# Minibinder variants against a TonB C-terminal domain

The target was a TonB C-terminal domain-containing protein from Weeksellaceae. Its site comprised two exposed strand edges and the neighbouring helices and loops, against which a 70-residue binder laid two strands and two helices.

Target: MIRKLLYLFLIISAFASGQTESKKEQPKMIYTEKAKFPGGEEAFRAEFHKMVNGYIDLRQYAVNGTFYFTFNIDVNGKIKNLNIVPKVKNSDMFIEDMMFAMKKIKTKWKPALQNDQPVESRYVLSVNFTTDHFDHGD

Starting binder: EDRVVIPDVLRRQPELSAEERERRREERFRRFLENGGKPPPSGLRVTYEVLDENSPAAERRVRLARELEQ

In silico complex, binder last:
């Protein structure tokens, strides 16, 4: 037990020391960083829910199944090229409502990086909708 | 397996002009804020869940979904 803790401590120290020597020899194009919403995925989901629930009365619809919200995050952290697929029978007003709610998300994203430079990137959000079927009479 | 189930939508209200729909959205949001940022506790018939964010599988599903569009 004590020897395992000592090994873990030594590994951490060696890792920190080794990092300084190797950086200069590595290729510059090691990482692409993905676009990130401030506060991460949890914060984005909260904002998405706020805008949908706040603006859109979903009671006007019965929706079942998955829609894909596709968009770009530009170099300034702004949402561009928003589209929602698939466009199916009777979906035009629902899709318009969802696009409206998405456009109300004004939070600036951290753009994707390539070689430490902001680049435009694509984002896909998969959303599954479920409708309770117990009220068609009134 | 890369399958996309065709979703369905049923509209339960008559069509409104784009201007009237936007006015109703803005009025709803004002009420939502007045209620402490909470929707009414009853009457929600549609629920939703964010399944996936920005994965390679999601991109494949987007392509398949576009093929289903009419």
């Amino acid at each position: 037990m004590i020897r395992k803790l000592l090994y873990l401590f030594l590994i951490i120290s060696a890792f920190a020391s080794g990092q300084t020597e190797s950086k200069k020899e590595q290729p510059k194009m090691i990482y692409t960083e993905k676009a990130k919403f401030p506060g991460g995925e949890e914060a984005f989901r909260a904002e998405f829910h706020k805008m949908v629930n706040g603006y859109i009365d979903l009671r006007q619809y019965a929706v079942n199944g998955t829609f894909y919200f596709t968009f770009n995050i530009d170099v300034n952290g702004k949402i561009k090229n928003l589209n929602i697929v698939p466009k199916v029978k009777n979906s035009d007003m629902f899709i318009e409502d969802m696009m409206f709610a998405m456009k109300k998300i004004k939070t600036k994203w951290k753009p994707a990086l390539q070689n430490d430079q902001p680049v435009e990137s694509r984002y896909v959000l998969s959303v599954n909708f479920t409708t309770d079927h117990f009220d068609h009479g009134d | 397996e890369d399958r996309v189930v065709i979703p369905d939508v049923l509209r339960r209200q008559p069509e409104l002009s784009a201007e009237e729909r936007e006015r109703r959205r803005e009025e709803r949001f004002r009420r939502f804020l007045e209620n402490g940022g909470k929707p009414p506790p009853s009457g929600l018939r549609v629920t939703y869940e964010v399944l996936d964010e920005n994965s390679p599988a999601a991109e494949r599903r987007v392509r398949l979904a576009r093929e289903l569009e009419q």

All structures and binding effects here were computed, not measured. Each variant was made from, and compared with, the working design, meaning the best so far.

## Variant 1

Ala65 to Gly removed a binder methyl group that rested on target Tyr68 and Pro86. According to the structural model, binding was essentially unaffected. Glycine only grazed target Val85 and Pro86, suggesting the methyl contributed little.

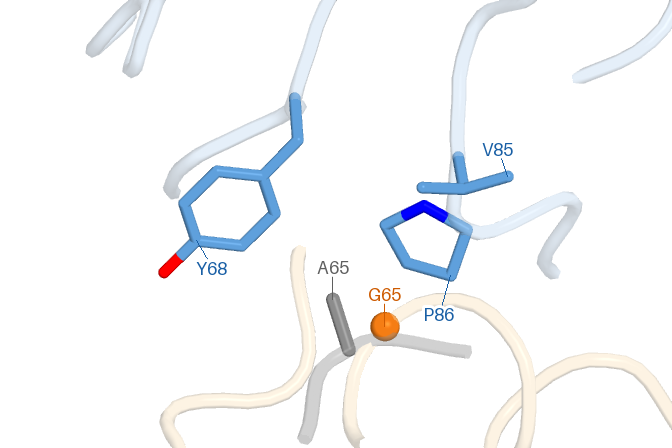
Ala65 to Gly near target Tyr68, Val85 and Pro86, with the old side chain gray, the new orange and target residues blue. Only one of the repeated predictions is pictured each time, with dashes for its possible hydrogen bonds; the description keeps to bonds found in a majority of the models.

## Variant 2

The binder received Arg12 to Tyr, Arg45 to His and Glu59 to Leu. The old residues touched target Gln60 and Tyr61, Asp132 and Phe134, and Arg122 and Val124, respectively. The complex was likely no tighter or looser. Tyr12 reached target Asn90, perhaps offsetting the lost Phe134 contact and Arg122 salt bridge.

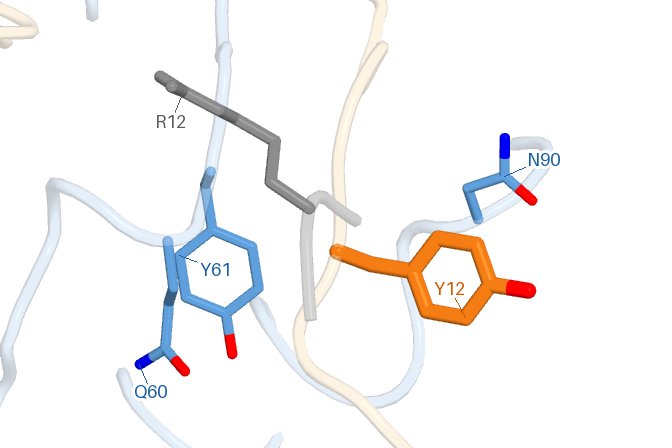
Arg12 to Tyr, with target Gln60, Tyr61 and Asn90.

## Variant 3

Ala65 to Glu put a charge on the binder residue facing target Tyr68 and Pro86. This tended to leave predicted binding alone. The pose shifted and glutamate hydrogen-bonded to target Asn83, so the position seemed permissive.

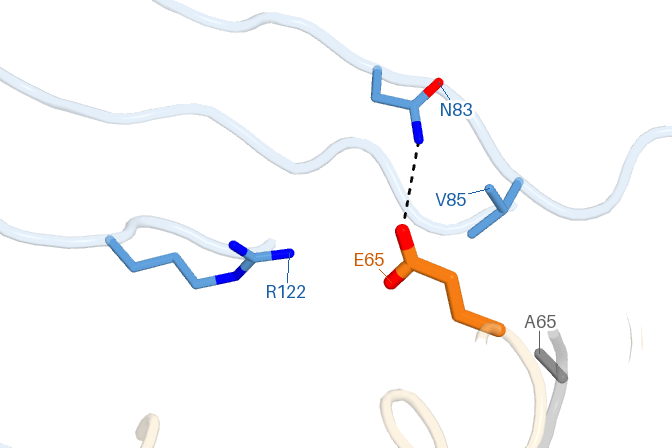
Ala65 to Glu, with target Asn83, Val85 and Arg122.

## Variant 4

Phe29 to His altered a first-helix binder residue lying against target Met51, Gly54 and Tyr55. In our computational screen, it was predicted to strengthen binding, and became the working design. The pose moved, and histidine hydrogen-bonded to target Tyr55 while touching Lys104. A ring that can both pack and hydrogen-bond probably suited this tyrosine.

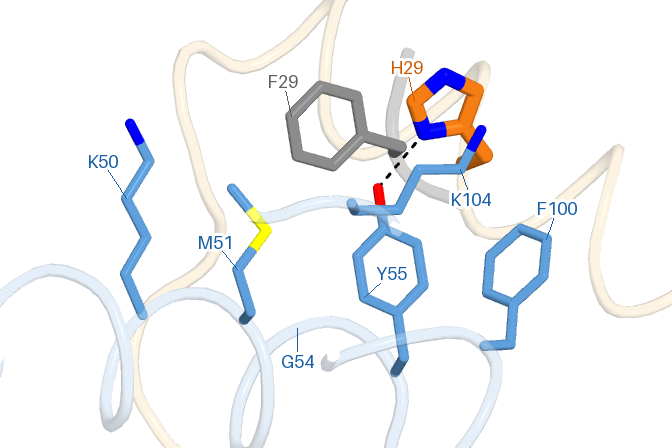
Phe29 to His, with target Met51, Gly54, Tyr55 and Lys104.

## Variant 5

Pro7 to Asn came with Glu59 to Asn. The binder's proline nestled against target residues including Phe67, Pro86 and Val88; its glutamate had no stable partner. The model suggested this variant might well bind less avidly. Asn7 hydrogen-bonded to the target's Thr66 backbone and Asn59 to Arg122, but trading a rigid, nonpolar ring for an amide may have cost more.

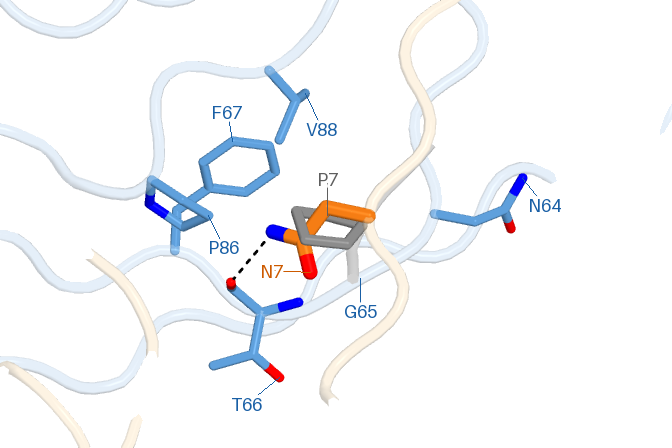
Pro7 to Asn, with target Thr66, Phe67, Pro86 and Val88.

## Variant 6

Arg61 to Lys changed a second-helix binder residue leaning on target Tyr68. Its predicted performance was on a par with the working design. Lysine kept the contact, presumably because either long side chain could lie along the ring.

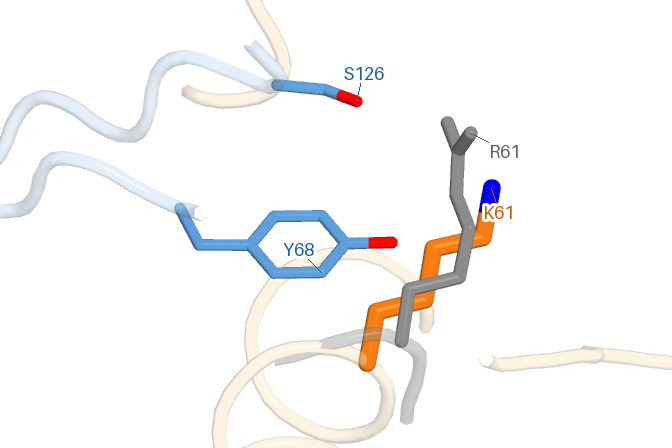
Arg61 to Lys, with target Tyr68 and Ser126.

## Variant 7

This variant combined Arg28 to Thr, Leu51 to Phe and Asp52 to Asn. Binder Arg28 formed salt bridges with target Asp57 and Asp97, Leu51 touched Tyr68, Val124 and Ser126, and Asp52 brushed Lys34. According to the model, binding increased, and all three replacements were kept.

In a shifted pose, Thr28 sat against target Tyr55, Ile56 and Asp57, and Phe51 paired with the Ser126 backbone. Asn52 hydrogen-bonded to target Tyr123 beside Glu41, where a neutral amide plausibly fitted better than an acid. No replacement could be credited alone.

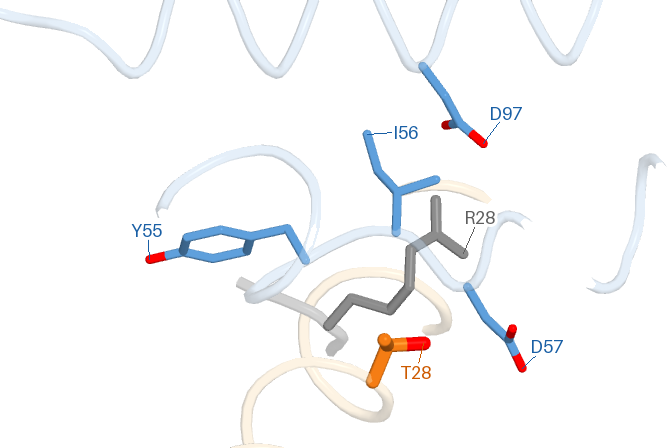
Arg28 to Thr, with target Tyr55, Ile56, Asp57 and Asp97.

## Variant 8

Arg25 to Glu was paired with Ala65 to Leu. The binder's arginine formed a salt bridge with target Asp97 and lay on Phe100; the alanine touched Tyr68 and Pro86. The modelled complex was far looser. Leu65 kept its partners, whereas Glu25 set a negative charge beside target Asp97. Repulsion was the likelier cause, though the two were not separated.

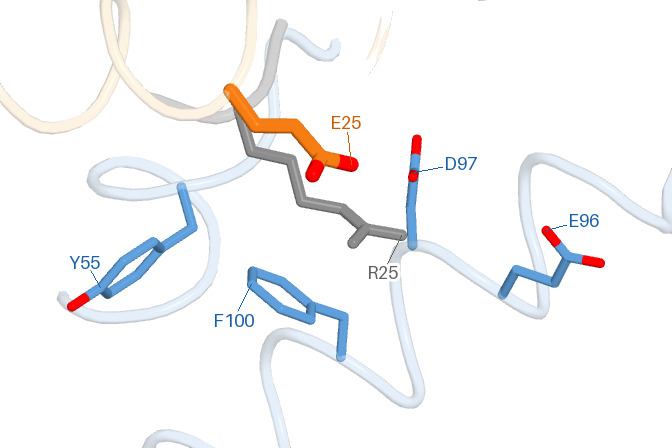
Arg25 to Glu, with target Glu96, Asp97 and Phe100.

## Variant 9

Next came Leu44 to Tyr and Tyr48 to Phe in the binder's second strand. Leu44 touched target Arg59, Thr131 and His133, while Tyr48 filled a hydrophobic patch including Phe48, Val52 and Phe129. The pair tended to leave computed binding as it was. Tyr44 lost target His133, and the new phenylalanine kept tyrosine's packing without its hydrogen bond to Asn53, so the hydroxyl seemed dispensable.

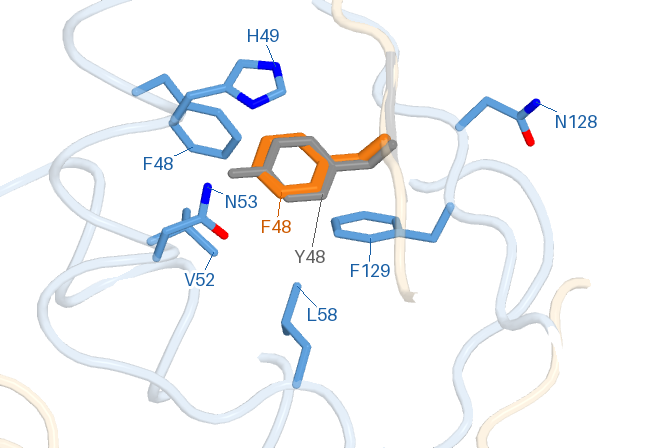
Tyr48 to Phe, with target Phe48, His49, Val52, Asn53 and Phe129.

## Variant 10

Asp8 to His accompanied Gly43 to Tyr. Binder Asp8 hydrogen-bonded to target Asn64, and Gly43 skimmed Asp132 and His133. Our screen predicted unchanged binding. His8 retained only the backbone bond, and Tyr43 paired with the backbone of target Phe134; such bonds probably depended little on the side chains.

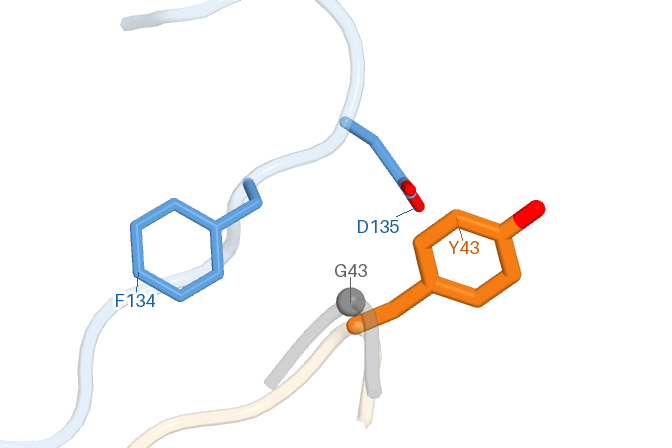
Gly43 to Tyr, with target Phe134 and Asp135.

## Variant 11

The replacements were Phe32 to Met and Val50 to Ile. Binder Phe32 covered target Asn53 and Gly54, and Val50 occupied a pocket formed by Phe44, Arg45, Phe48 and Val127. With these, the binder was expected to bind less avidly. Met32 lost target Asn53, and Ile50 moved toward Tyr123 and Leu125. Either the missing ring or the displaced strand could have been responsible.

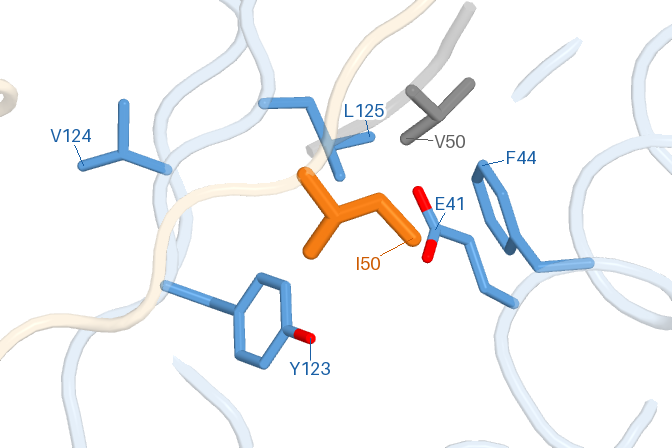
Val50 to Ile, with target Glu41, Phe44, Tyr123 and Leu125.

## Variant 12

Glu49 to Val was combined with Val50 to Gly. Binder Glu49 paired with the backbone of target Asn128, and Val50 held the pocket at Phe44. This form was predicted to outperform the working design, and replaced it. Val49 took over much of the pocket, while Gly50 paired with target Ser126. The strand had apparently slid along its partner, keeping a nonpolar side chain in the pocket.

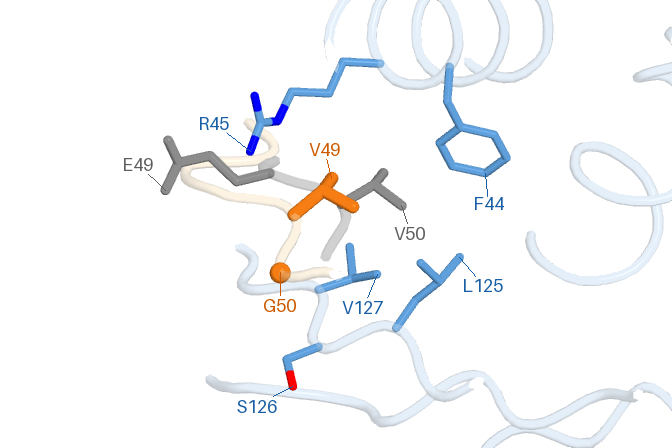
Glu49 to Val and Val50 to Gly, with target Phe44, Arg45, Ser126 and Val127.

## Variant 13

Tyr48 to Phe returned alone, with the binder's tyrosine now touching target Ser126 and paired with Asn128. According to the model, binding was about the same. Phenylalanine entered the pocket at target Phe44 as binder Val49 moved to Ser126, seemingly an even exchange.

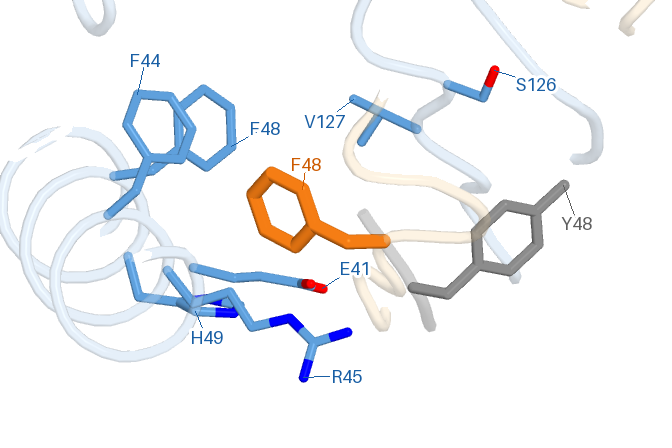
Tyr48 to Phe, with target Phe44, Arg45, Phe48 and Val127.

## Variant 14

Phe32 to Tyr joined Tyr48 to Leu. The old binder residues contacted target Asn53 and Gly54, and Ser126 and Asn128, respectively. The predicted complex was tighter, and both replacements were carried forward. Tyr32 kept the same partners, while Leu48 settled against target Phe44, Arg45 and Leu125. Leucine may have fitted there better than an aromatic ring, but its effect was not isolated.

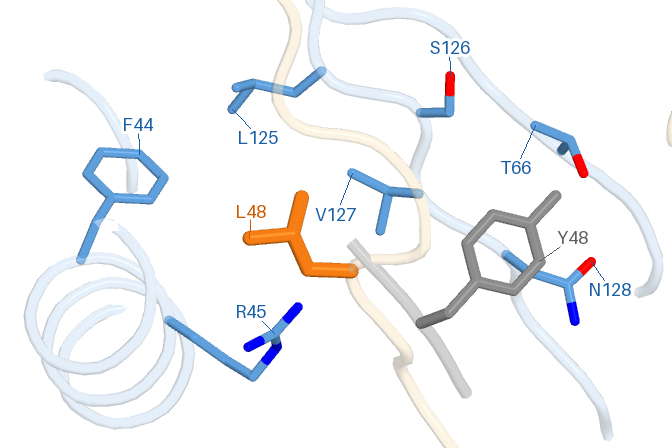
Tyr48 to Leu, with target Phe44, Arg45, Leu125 and Ser126.

## Variant 15

Val62 to Thr altered a second-helix binder residue seated on target Tyr68, Thr70 and Val124. It sharply worsened predicted binding. Threonine retained only Val124, and binder Gly50 lost its pairing with target Ser126. Since the two side chains are similar in shape, the hydroxyl was probably unwelcome on this largely nonpolar surface.

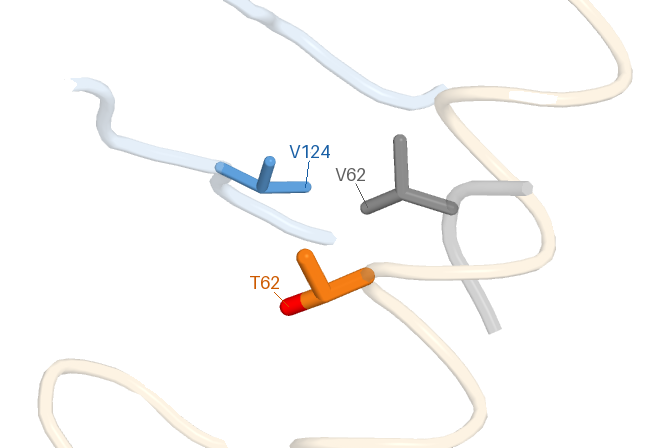
Val62 to Thr, with target Val124.

## Variant 16

Arg11 to Pro came with Val46 to Ile. Binder Arg11 touched target Tyr61 and Met93 and formed a salt bridge with Asp92; Val46 touched His49 and Phe129. The screen predicted no real change. Pro11 lost the salt bridge but reached target Asn90, and Ile46 added Leu58, so the effects may have balanced.

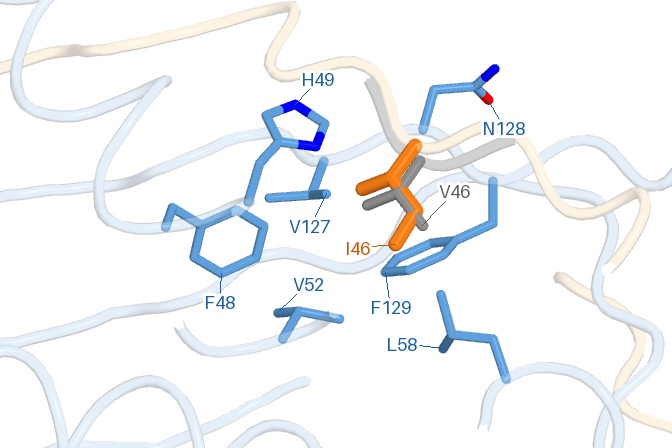
Val46 to Ile, with target His49, Leu58 and Phe129.

## Variant 17

Arg21 to Leu was paired with Asn52 to Arg. Binder Arg21 lay on target Met93 and formed a salt bridge with Glu96, while Asn52 paired with the Val124 backbone. The modelled binder might well bind just as before. Leu21 kept target Met93 and Arg52 kept the backbone bond, suggesting the lost salt bridge was not essential.

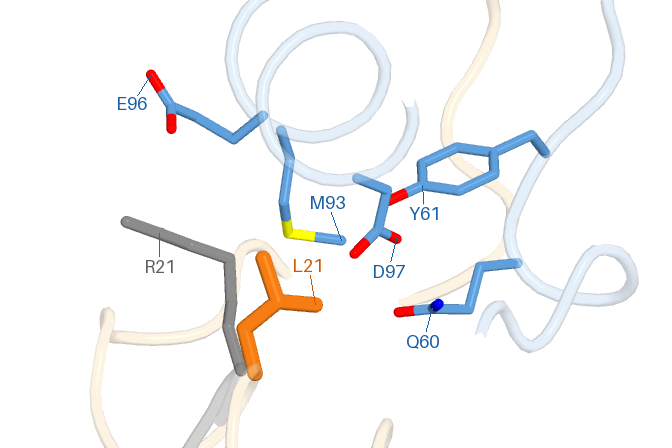
Arg21 to Leu, with target Met93, Glu96 and Asp97.

## What the predictions favored

The best design was variant 14, which also carried the replacements from variants 4, 7 and 12. It was predicted to bind far better than the starting binder.

Final binder: EDRVVIPDVLRRQPELSAEERERRREETHRRYLENGGKPPPSGLRVTLVGFNENSPAAERRVRLARELEQ

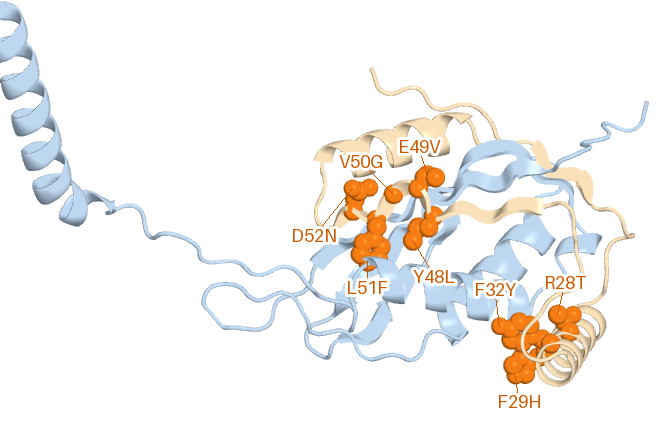
The final complex, with the target pale blue, the binder pale orange and the changed side chains as orange spheres.

The predictions favored backbone pairing along both target strand edges, Gln60 to Asn64 and Arg122 to Asp132, backed by nonpolar packing. Binder Leu48 and Phe51 covered the region around target Phe44 and Leu125, Val62 sat on Tyr68 and Val124, and Pro7 lay against Phe67 and Pro86. In the first helix, they favored a hydrogen-bonding ring at 29 beside target Tyr55 and, less certainly, an aromatic at 32 and a positive charge at 25 facing Asp97.

Binder positions 61 and 65 appeared tolerant. The clearest thing to avoid was a polar side chain at 62; paired replacements also argued against an acid at 25 and against giving up the proline at 7.